Biochemist: An arginine on one target helix lies against both chains of our starting antibody Fv. The target is a Desulfovibrionaceae protein listed as NA.

Target sequence: MEISGQLEIGYQDDQGCFHKTFTMRLATLEDIEKAIEAAGIGASTARIRRYEWARTLTQLGSFKDEAITPEMLATLASTEFGILEDAQETLRGKLKAVSNASKNTEC

Starting Fv: VH: QVQLQESGPGLVKPSQTLSLTCSFSGFSLSDSDLEFGWIRQPSGKGLEWLAYIQAFGRKGYNPSLKSRLTISKDTSKNQVSLKITSVTAADTAVYFCARVWIFAFDYWGQGTLVTVSS VL: DIQMTQSTSSLSASVGDRVTITCRASQRIEFYLAWYQQKPGKAVKLLIYYAKLLHSGVPSRFSGSGSGTDYTLTISSLQQEDFATYFCQQLLIIPPTFGQGTKLEIK

Predicted starting complex, target first:
Amino acid sequence: MEISGQLEIGYQDDQGCFHKTFTMRLATLEDIEKAIEAAGIGASTARIRRYEWARTLTQLGSFKDEAITPEMLATLASTEFGILEDAQETLRGKLKAVSNASKNTEC
Amino acid sequence: QVQLQESGPGLVKPSQTLSLTCSFSGFSLSDSDLEFGWIRQPSGKGLEWLAYIQAFGRKGYNPSLKSRLTISKDTSKNQVSLKITSVTAADTAVYFCARVWIFAFDYWGQGTLVTVSS
Amino acid sequence: DIQMTQSTSSLSASVGDRVTITCRASQRIEFYLAWYQQKPGKAVKLLIYYAKLLHSGVPSRFSGSGSGTDYTLTISSLQQEDFATYFCQQLLIIPPTFGQGTKLEIK
Repeated sequence: MEISGQLEIGYQDDQGCFHKTFTMRLATLEDIEKAIEAAGIGASTARIRRYEWARTLTQLGSFKDEAITPEMLATLASTEFGILEDAQETLRGKLKAVSNASKNTEC
Repeated sequence: QVQLQESGPGLVKPSQTLSLTCSFSGFSLSDSDLEFGWIRQPSGKGLEWLAYIQAFGRKGYNPSLKSRLTISKDTSKNQVSLKITSVTAADTAVYFCARVWIFAFDYWGQGTLVTVSS
Repeated sequence: DIQMTQSTSSLSASVGDRVTITCRASQRIEFYLAWYQQKPGKAVKLLIYYAKLLHSGVPSRFSGSGSGTDYTLTISSLQQEDFATYFCQQLLIIPPTFGQGTKLEIK
């Protein structure tokens, strides 16, 4: 399950090009655990989310999967944080709709 | 080390606006990474989430109360505030502020009792 | 809204007992669940987040389990300081909602 969206300013690469489009998948429990571990002891919620998004963003402009790093996301304008949060909330909302629709197929 | 303390009026008359303040020690709201919420508990009843304010000022409200709620952050005073308009006896509760951490509330204040009475 | 139900309002047990407290969501919440301890005269404490991850400083006798709609908090060997009210909370969908609480009384 994925959602696509667009950043306002985007990530500026070494060539000076801006990457605005993104695709995000839903985080698994392992993504959350790995993000907490990688973010470090005492890390803020915002920092942990950045590490989580580095795992759950499957596309940012021309960058894919593991090429999207927490360090890249650290360079985004602060207003982009809310756009990624909105995308994540919307994606969780889609999970609720799918879960309700498939209640008769639970194994 | 992180401490949250609610402050409120104790007693409010019906139809007035209830104003609550959460003060912090052990960190600064100017660091902008921090998120906070308000939760209330009527006597002998369950907890009800009211609002949060996220990093960079993004806000969320309980939909059943949204028209009556305003959450705000004052970085110069190191405070988060909640206002509830047009209060009734149903708004009598202990009010808590709490820090948001990873889809949970990890540090809570002790709570402040607000009674709505004519 | 997602309704959280704790069917047992009060539970009595002895020091050393294994205690389980249950929580049911009105729809699937996919591990987006936390457990809290509320003691008279003390601040509320987070015990478990993401259904099964132990919050820092929480004794290892506390554990969380469950999936889908049904979740459980377990205290493996009850201690005298564990007398408290325990409640669950979901944060899959805004508004976050709480169970009514289970009061654990020491015999």

Structural biologist: That is target Arg92, numbering sequentially along each chain. Every complex here is modelled and every outcome predicted, not measured.

Biochemist: What does heavy-chain Phe56His do in CDR-H2?

Structural biologist: It ranks worse than the start. Phenylalanine rests against target Ser78 and Phe81, while the histidine design cannot be placed reliably. A more polar ring may suit that patch poorly.

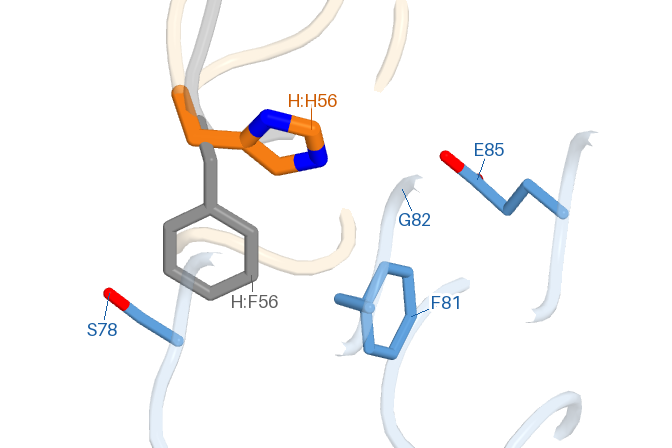
Heavy-chain Phe56His overlaid on the earlier pose, with the old side chain gray, the new orange, and target Ser78, Phe81, Gly82 and Glu85 blue. Each close-up shows one of several predicted models, with close polar atoms joined by dashes; a bond that most other predictions lack is treated as absent in the text.

Biochemist: And heavy-chain Ile102Leu, in CDR-H3?

Structural biologist: It is strongly favored by the calculation and becomes the best design so far. Leucine keeps the packing against target Ile36 and Ile48 and adds a backbone hydrogen bond to Thr45. Light-chain Phe31 also gains target Leu29 and Ile32, and light-chain Tyr32 gains Leu95. Moving the side-chain branch probably lets both chains seat better.

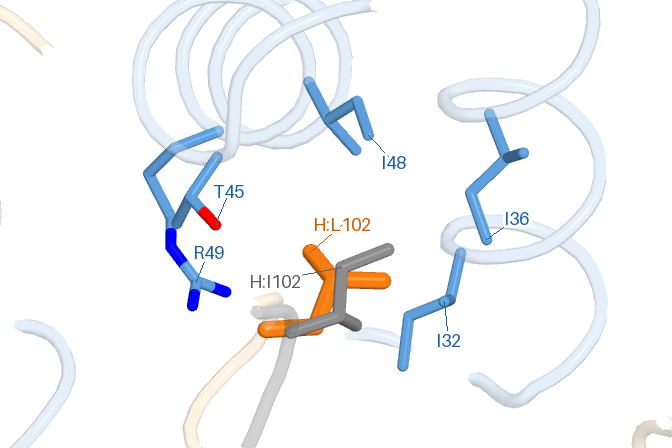
Heavy-chain Ile102Leu with target Ile36, Thr45 and Ile48.

Biochemist: Light-chain Leu53Val, in CDR-L2?

Structural biologist: It comes out behind. Leucine lies against target Leu29 and Glu33, whereas valine only grazes Glu33, apparently lacking the reach.

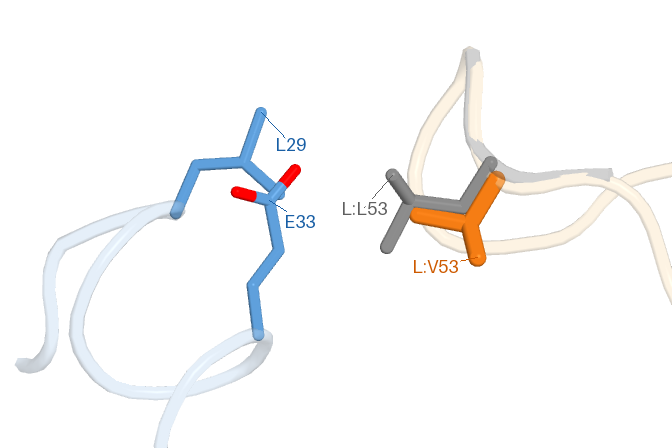
Light-chain Leu53Val with target Leu29 and Glu33.

Biochemist: What about light-chain Tyr50Asp, in the same loop?

Structural biologist: It is predicted to be very damaging. Tyrosine covers target Ile32, and with aspartate no dependable pose emerges. A short, charged group is probably a poor partner for that hydrocarbon surface.

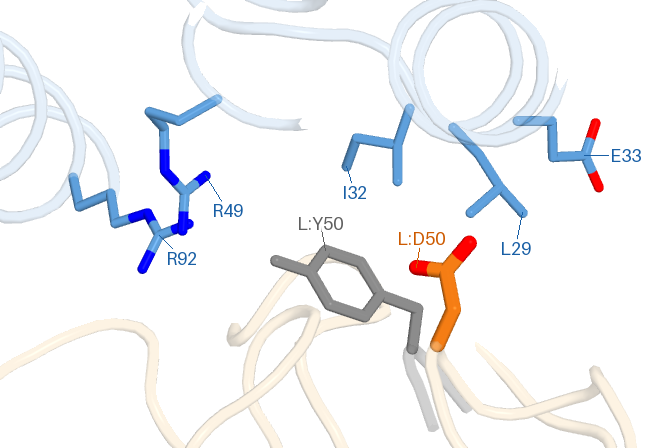
Light-chain Tyr50Asp overlaid on the earlier pose, with target Leu29, Ile32 and Glu33.

Biochemist: Heavy-chain Arg58Tyr, in CDR-H2?

Structural biologist: It ranks far worse. Arginine forms salt bridges with target Asp86 and Glu89. The tyrosine design's placement is uncertain, but losing a positive charge beside these acids is a likely cause.

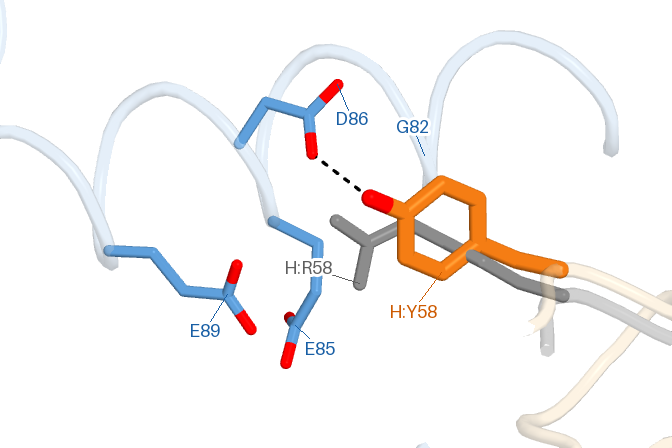
Heavy-chain Arg58Tyr with target Glu85, Asp86 and Glu89.

Biochemist: How does light-chain Arg28Asn fare in CDR-L1?

Structural biologist: The calculation disfavors it. Both residues touch target Ser99, so the local contact does not explain why. Elsewhere, light-chain Tyr32 loses target Leu95.

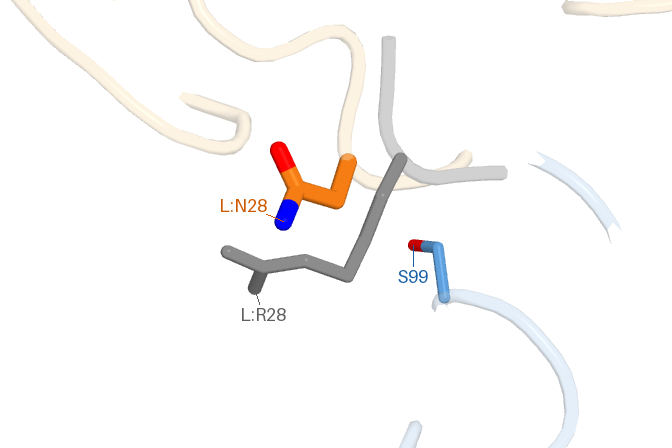
Light-chain Arg28Asn with target Ser99.

Biochemist: And the framework substitution light-chain Tyr49Leu?

Structural biologist: It is predicted to be tolerated, ranking about level, and is not kept. Tyrosine meets target Ile36 while leucine has no lasting contact, suggesting that this packing is dispensable.

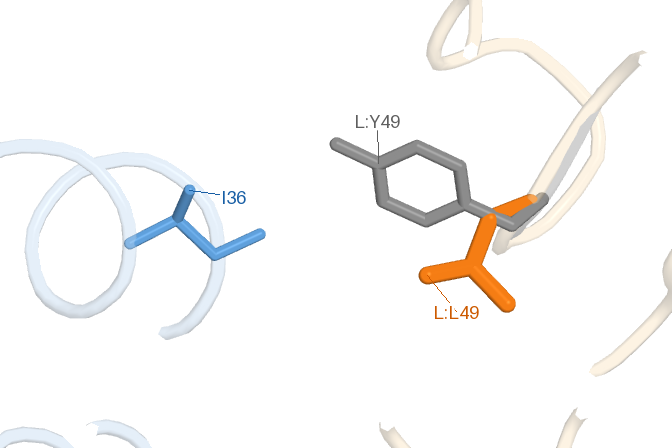
Light-chain Tyr49Leu with target Ile36.

Biochemist: Heavy-chain Trp101Asn, in CDR-H3?

Structural biologist: It is predicted to destabilize the complex greatly. Tryptophan presses against target Ile48, and the asparagine design has no trustworthy pose. A small amide presumably cannot replace that broad nonpolar face.

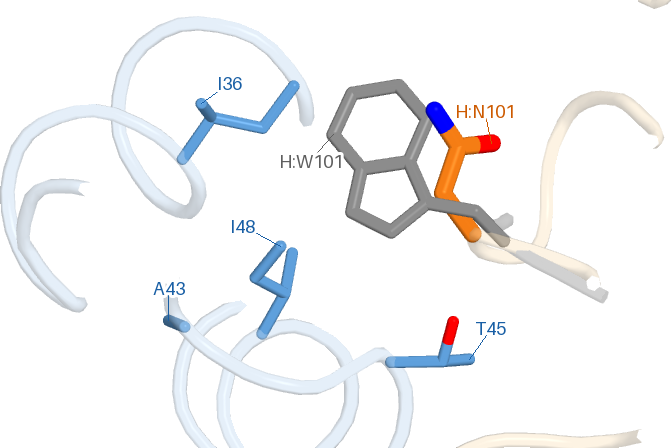
Heavy-chain Trp101Asn overlaid on the earlier pose, with target Ala43, Thr45 and Ile48.

Biochemist: What does heavy-chain Phe56Leu do?

Structural biologist: It ranks worse. Leucine loses target Phe81 and only brushes Ser78, although heavy-chain Gln54 gains a hydrogen bond to target Glu85. Hydrophobicity alone seems insufficient without the ring's size and shape.

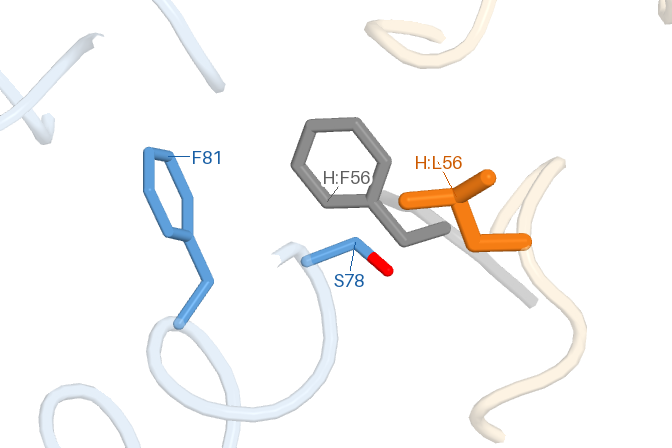
Heavy-chain Phe56Leu with target Ser78 and Phe81.

Biochemist: And light-chain Arg28Lys?

Structural biologist: It comes out about even, so arginine stays. Lysine skims target Ser99, and light-chain Tyr32 again loses target Leu95, so that loss hardly explains the asparagine result. Positive charge or length may be what matters.

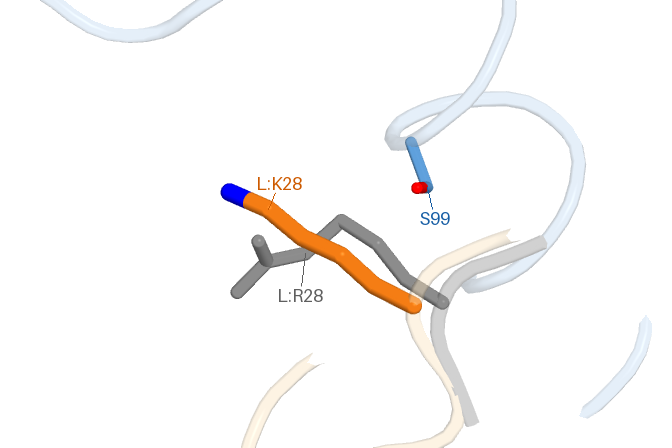
Light-chain Arg28Lys with target Ser99.

Biochemist: Light-chain Tyr32Gln, in CDR-L1?

Structural biologist: It is strongly disfavored. Packing against target Arg92 and Leu95 gives way to a hydrogen bond with Arg92. Light-chain Phe31 also loses target Thr28 and Ile32, and heavy-chain Arg58 its bridge to Glu89. The ring may brace the wider interface as a flexible amide cannot.

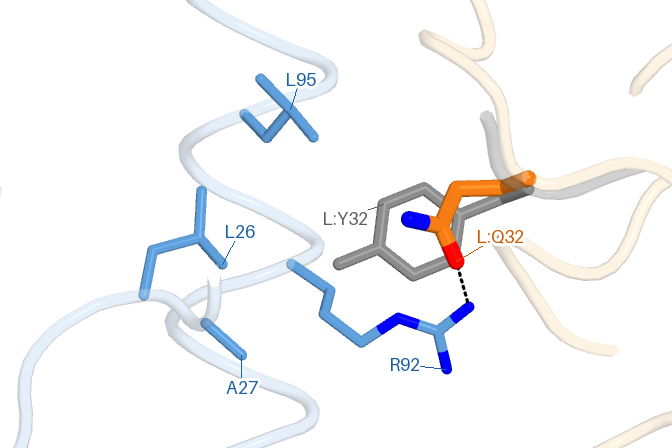
Light-chain Tyr32Gln with target Arg92 and Leu95.

Biochemist: What about light-chain Tyr50His?

Structural biologist: It falls behind in the prediction. Histidine keeps target Ile32 and adds Leu29, but light-chain Phe31 slips off target Thr28 and Ile32. The larger tyrosine may support the neighboring packing better.

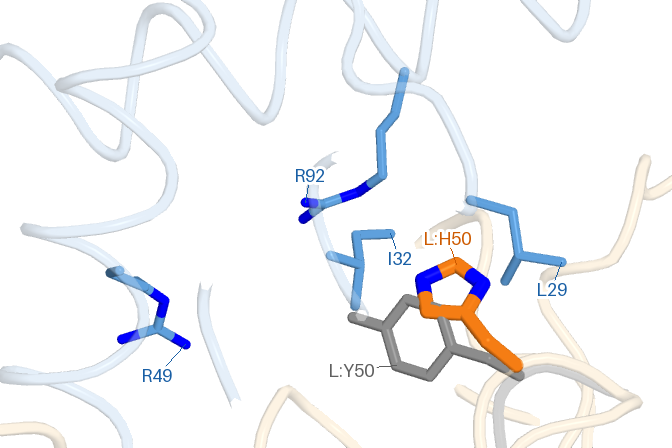
Light-chain Tyr50His with target Leu29 and Ile32.

Biochemist: Light-chain Ile94Lys, in CDR-L3?

Structural biologist: It is predicted to stabilize the complex and is carried forward. Isoleucine scarcely reaches target Glu89, whereas lysine lies along it and makes a backbone hydrogen bond. Heavy-chain Arg58 gives up its Glu89 bridge and light-chain Tyr32 its Leu95 contact, but a new positive partner for the acid plausibly outweighs both.

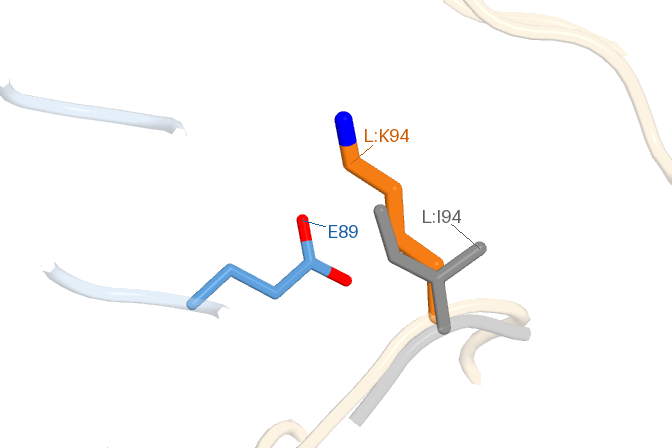
Light-chain Ile94Lys with target Glu89.

Biochemist: And heavy-chain Asp33Leu in CDR-H1 with light-chain Phe31Tyr in CDR-L1?

Structural biologist: The pair ranks far worse than the best design so far. Leucine keeps target Ala46 but loses aspartate's hydrogen bond to Ser44. Tyrosine stays on target Leu29 and hydrogen-bonds to its backbone, but loses Thr28 and Ile32. Light-chain Lys94 also loses its backbone bond to target Glu89. Neither substitution can be blamed alone.

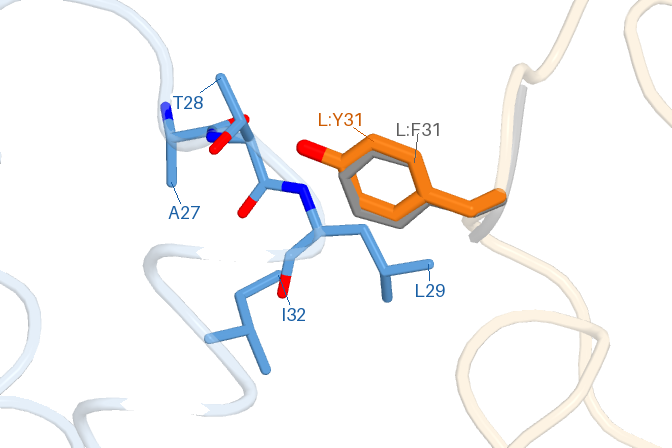
Light-chain Phe31Tyr with target Thr28, Leu29 and Ile32.

Biochemist: Heavy-chain Asp31Pro, in CDR-H1?

Structural biologist: It is predicted to be advantageous and is kept. Neither residue touches the target steadily, so proline may act by shaping the loop. Among other shifts, heavy-chain Leu29 gains target Ser44, target Ala46 passes from heavy-chain Asp33 to Phe56, and heavy-chain Glu35 no longer sits near the like-charged target Glu85.

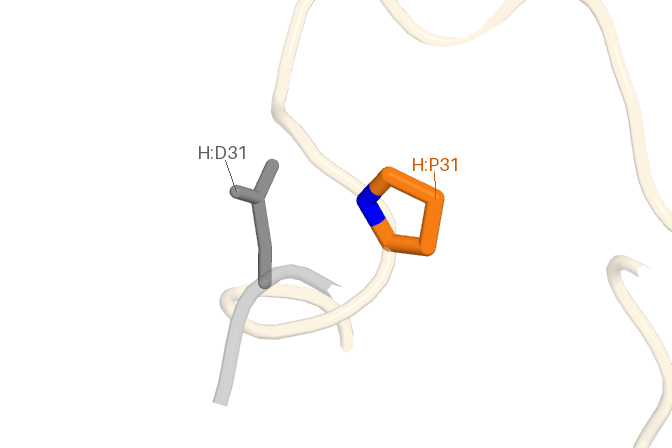
Heavy-chain Asp31Pro, with no target residue close enough to draw.

Biochemist: How does heavy-chain Phe56Ser fare?

Structural biologist: It comes out far behind. Phenylalanine now spans target Ala46, Ser78 and Phe81, and serine holds none of them. It is probably too small and polar for this patch.

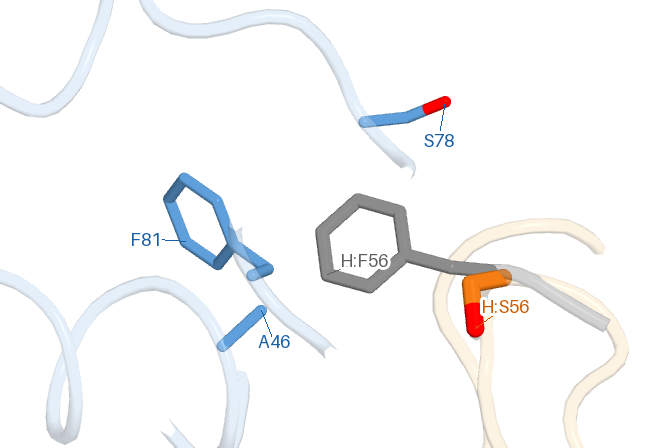
Heavy-chain Phe56Ser with target Ala46, Ser78 and Phe81.

Biochemist: Light-chain Leu92Phe and Ile93Leu together, in CDR-L3?

Structural biologist: They rank better, and both are kept. Phenylalanine preserves the packing and backbone hydrogen bond with target Arg92 and adds Leu95. Light-chain Leu93 retains target Glu89 and adds Arg92 and Gly93. Fuller coverage of this helix probably helps, though the credit cannot be divided.

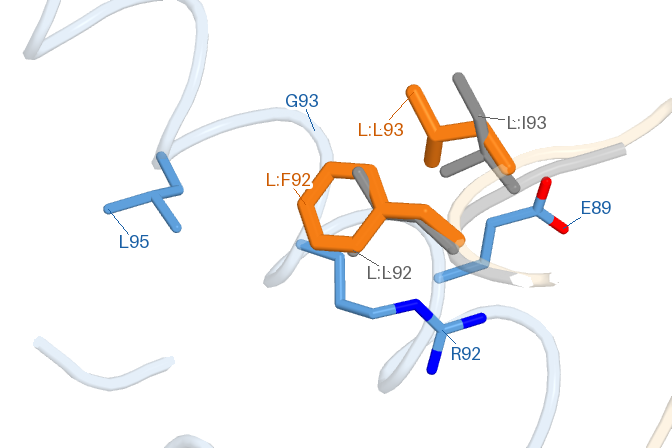
Light-chain Leu92Phe and Ile93Leu with target Glu89, Arg92, Gly93 and Leu95.

Biochemist: And heavy-chain Ala55Val with Phe56His, in CDR-H2?

Structural biologist: The pair is predicted to be very damaging. Neither alanine nor valine has a steady target contact, and histidine loses target Ala46, Ser78 and Phe81. That fits the earlier histidine result, although valine may contribute.

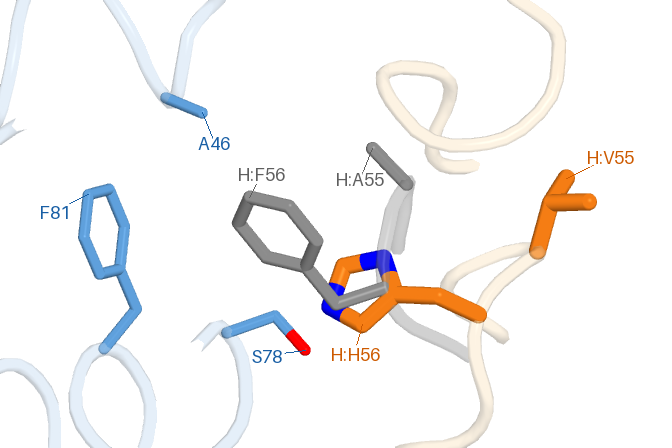
Heavy-chain Ala55Val and Phe56His with target Ala46, Ser78 and Phe81.

Biochemist: Which design is best overall?

Structural biologist: The one carrying heavy-chain Asp31Pro and Ile102Leu with light-chain Leu92Phe, Ile93Leu and Ile94Lys. It ranks far better than the start, and its interface is modelled with confidence.

Final Fv: VH: QVQLQESGPGLVKPSQTLSLTCSFSGFSLSPSDLEFGWIRQPSGKGLEWLAYIQAFGRKGYNPSLKSRLTISKDTSKNQVSLKITSVTAADTAVYFCARVWLFAFDYWGQGTLVTVSS VL: DIQMTQSTSSLSASVGDRVTITCRASQRIEFYLAWYQQKPGKAVKLLIYYAKLLHSGVPSRFSGSGSGTDYTLTISSLQQEDFATYFCQQLFLKPPTFGQGTKLEIK

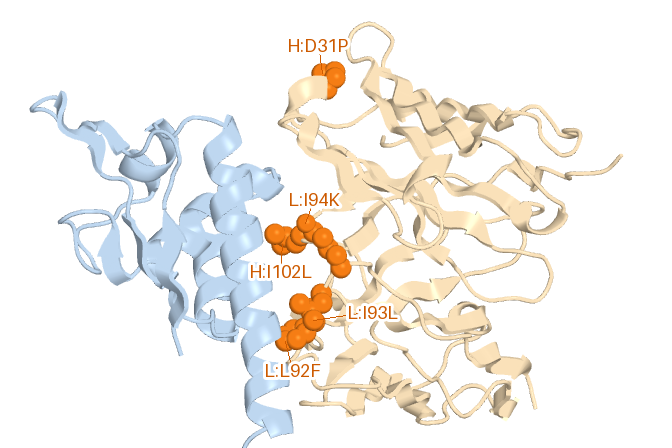
The whole final complex, with the target pale blue, the binder pale orange and the changed side chains as orange spheres.

Biochemist: So what does this target want from a binder?

Structural biologist: The predictions favor well-fitted nonpolar side chains. On the heavy chain, that means Phe56 against target Ala46, Ser78 and Phe81, Trp101 against Ile48, and Leu102 against Ile36 and Ile48. On the light chain, it means Tyr50 on target Ile32, a full-length Leu53 nearby, Tyr32 on target Arg92, and the Phe92 and Leu93 pair along that arginine's helix.

They also favor positive charge facing the helix's acids, with heavy-chain Arg58 bridging target Glu85 and Asp86 and light-chain Lys94 bridging Glu89 in the final model. A long basic residue suits light-chain position 28, and proline suits heavy-chain position 31. They argue against removing the charge of heavy-chain Arg58 or making those CDR aromatics smaller or more polar, even in exchange for a new hydrogen bond.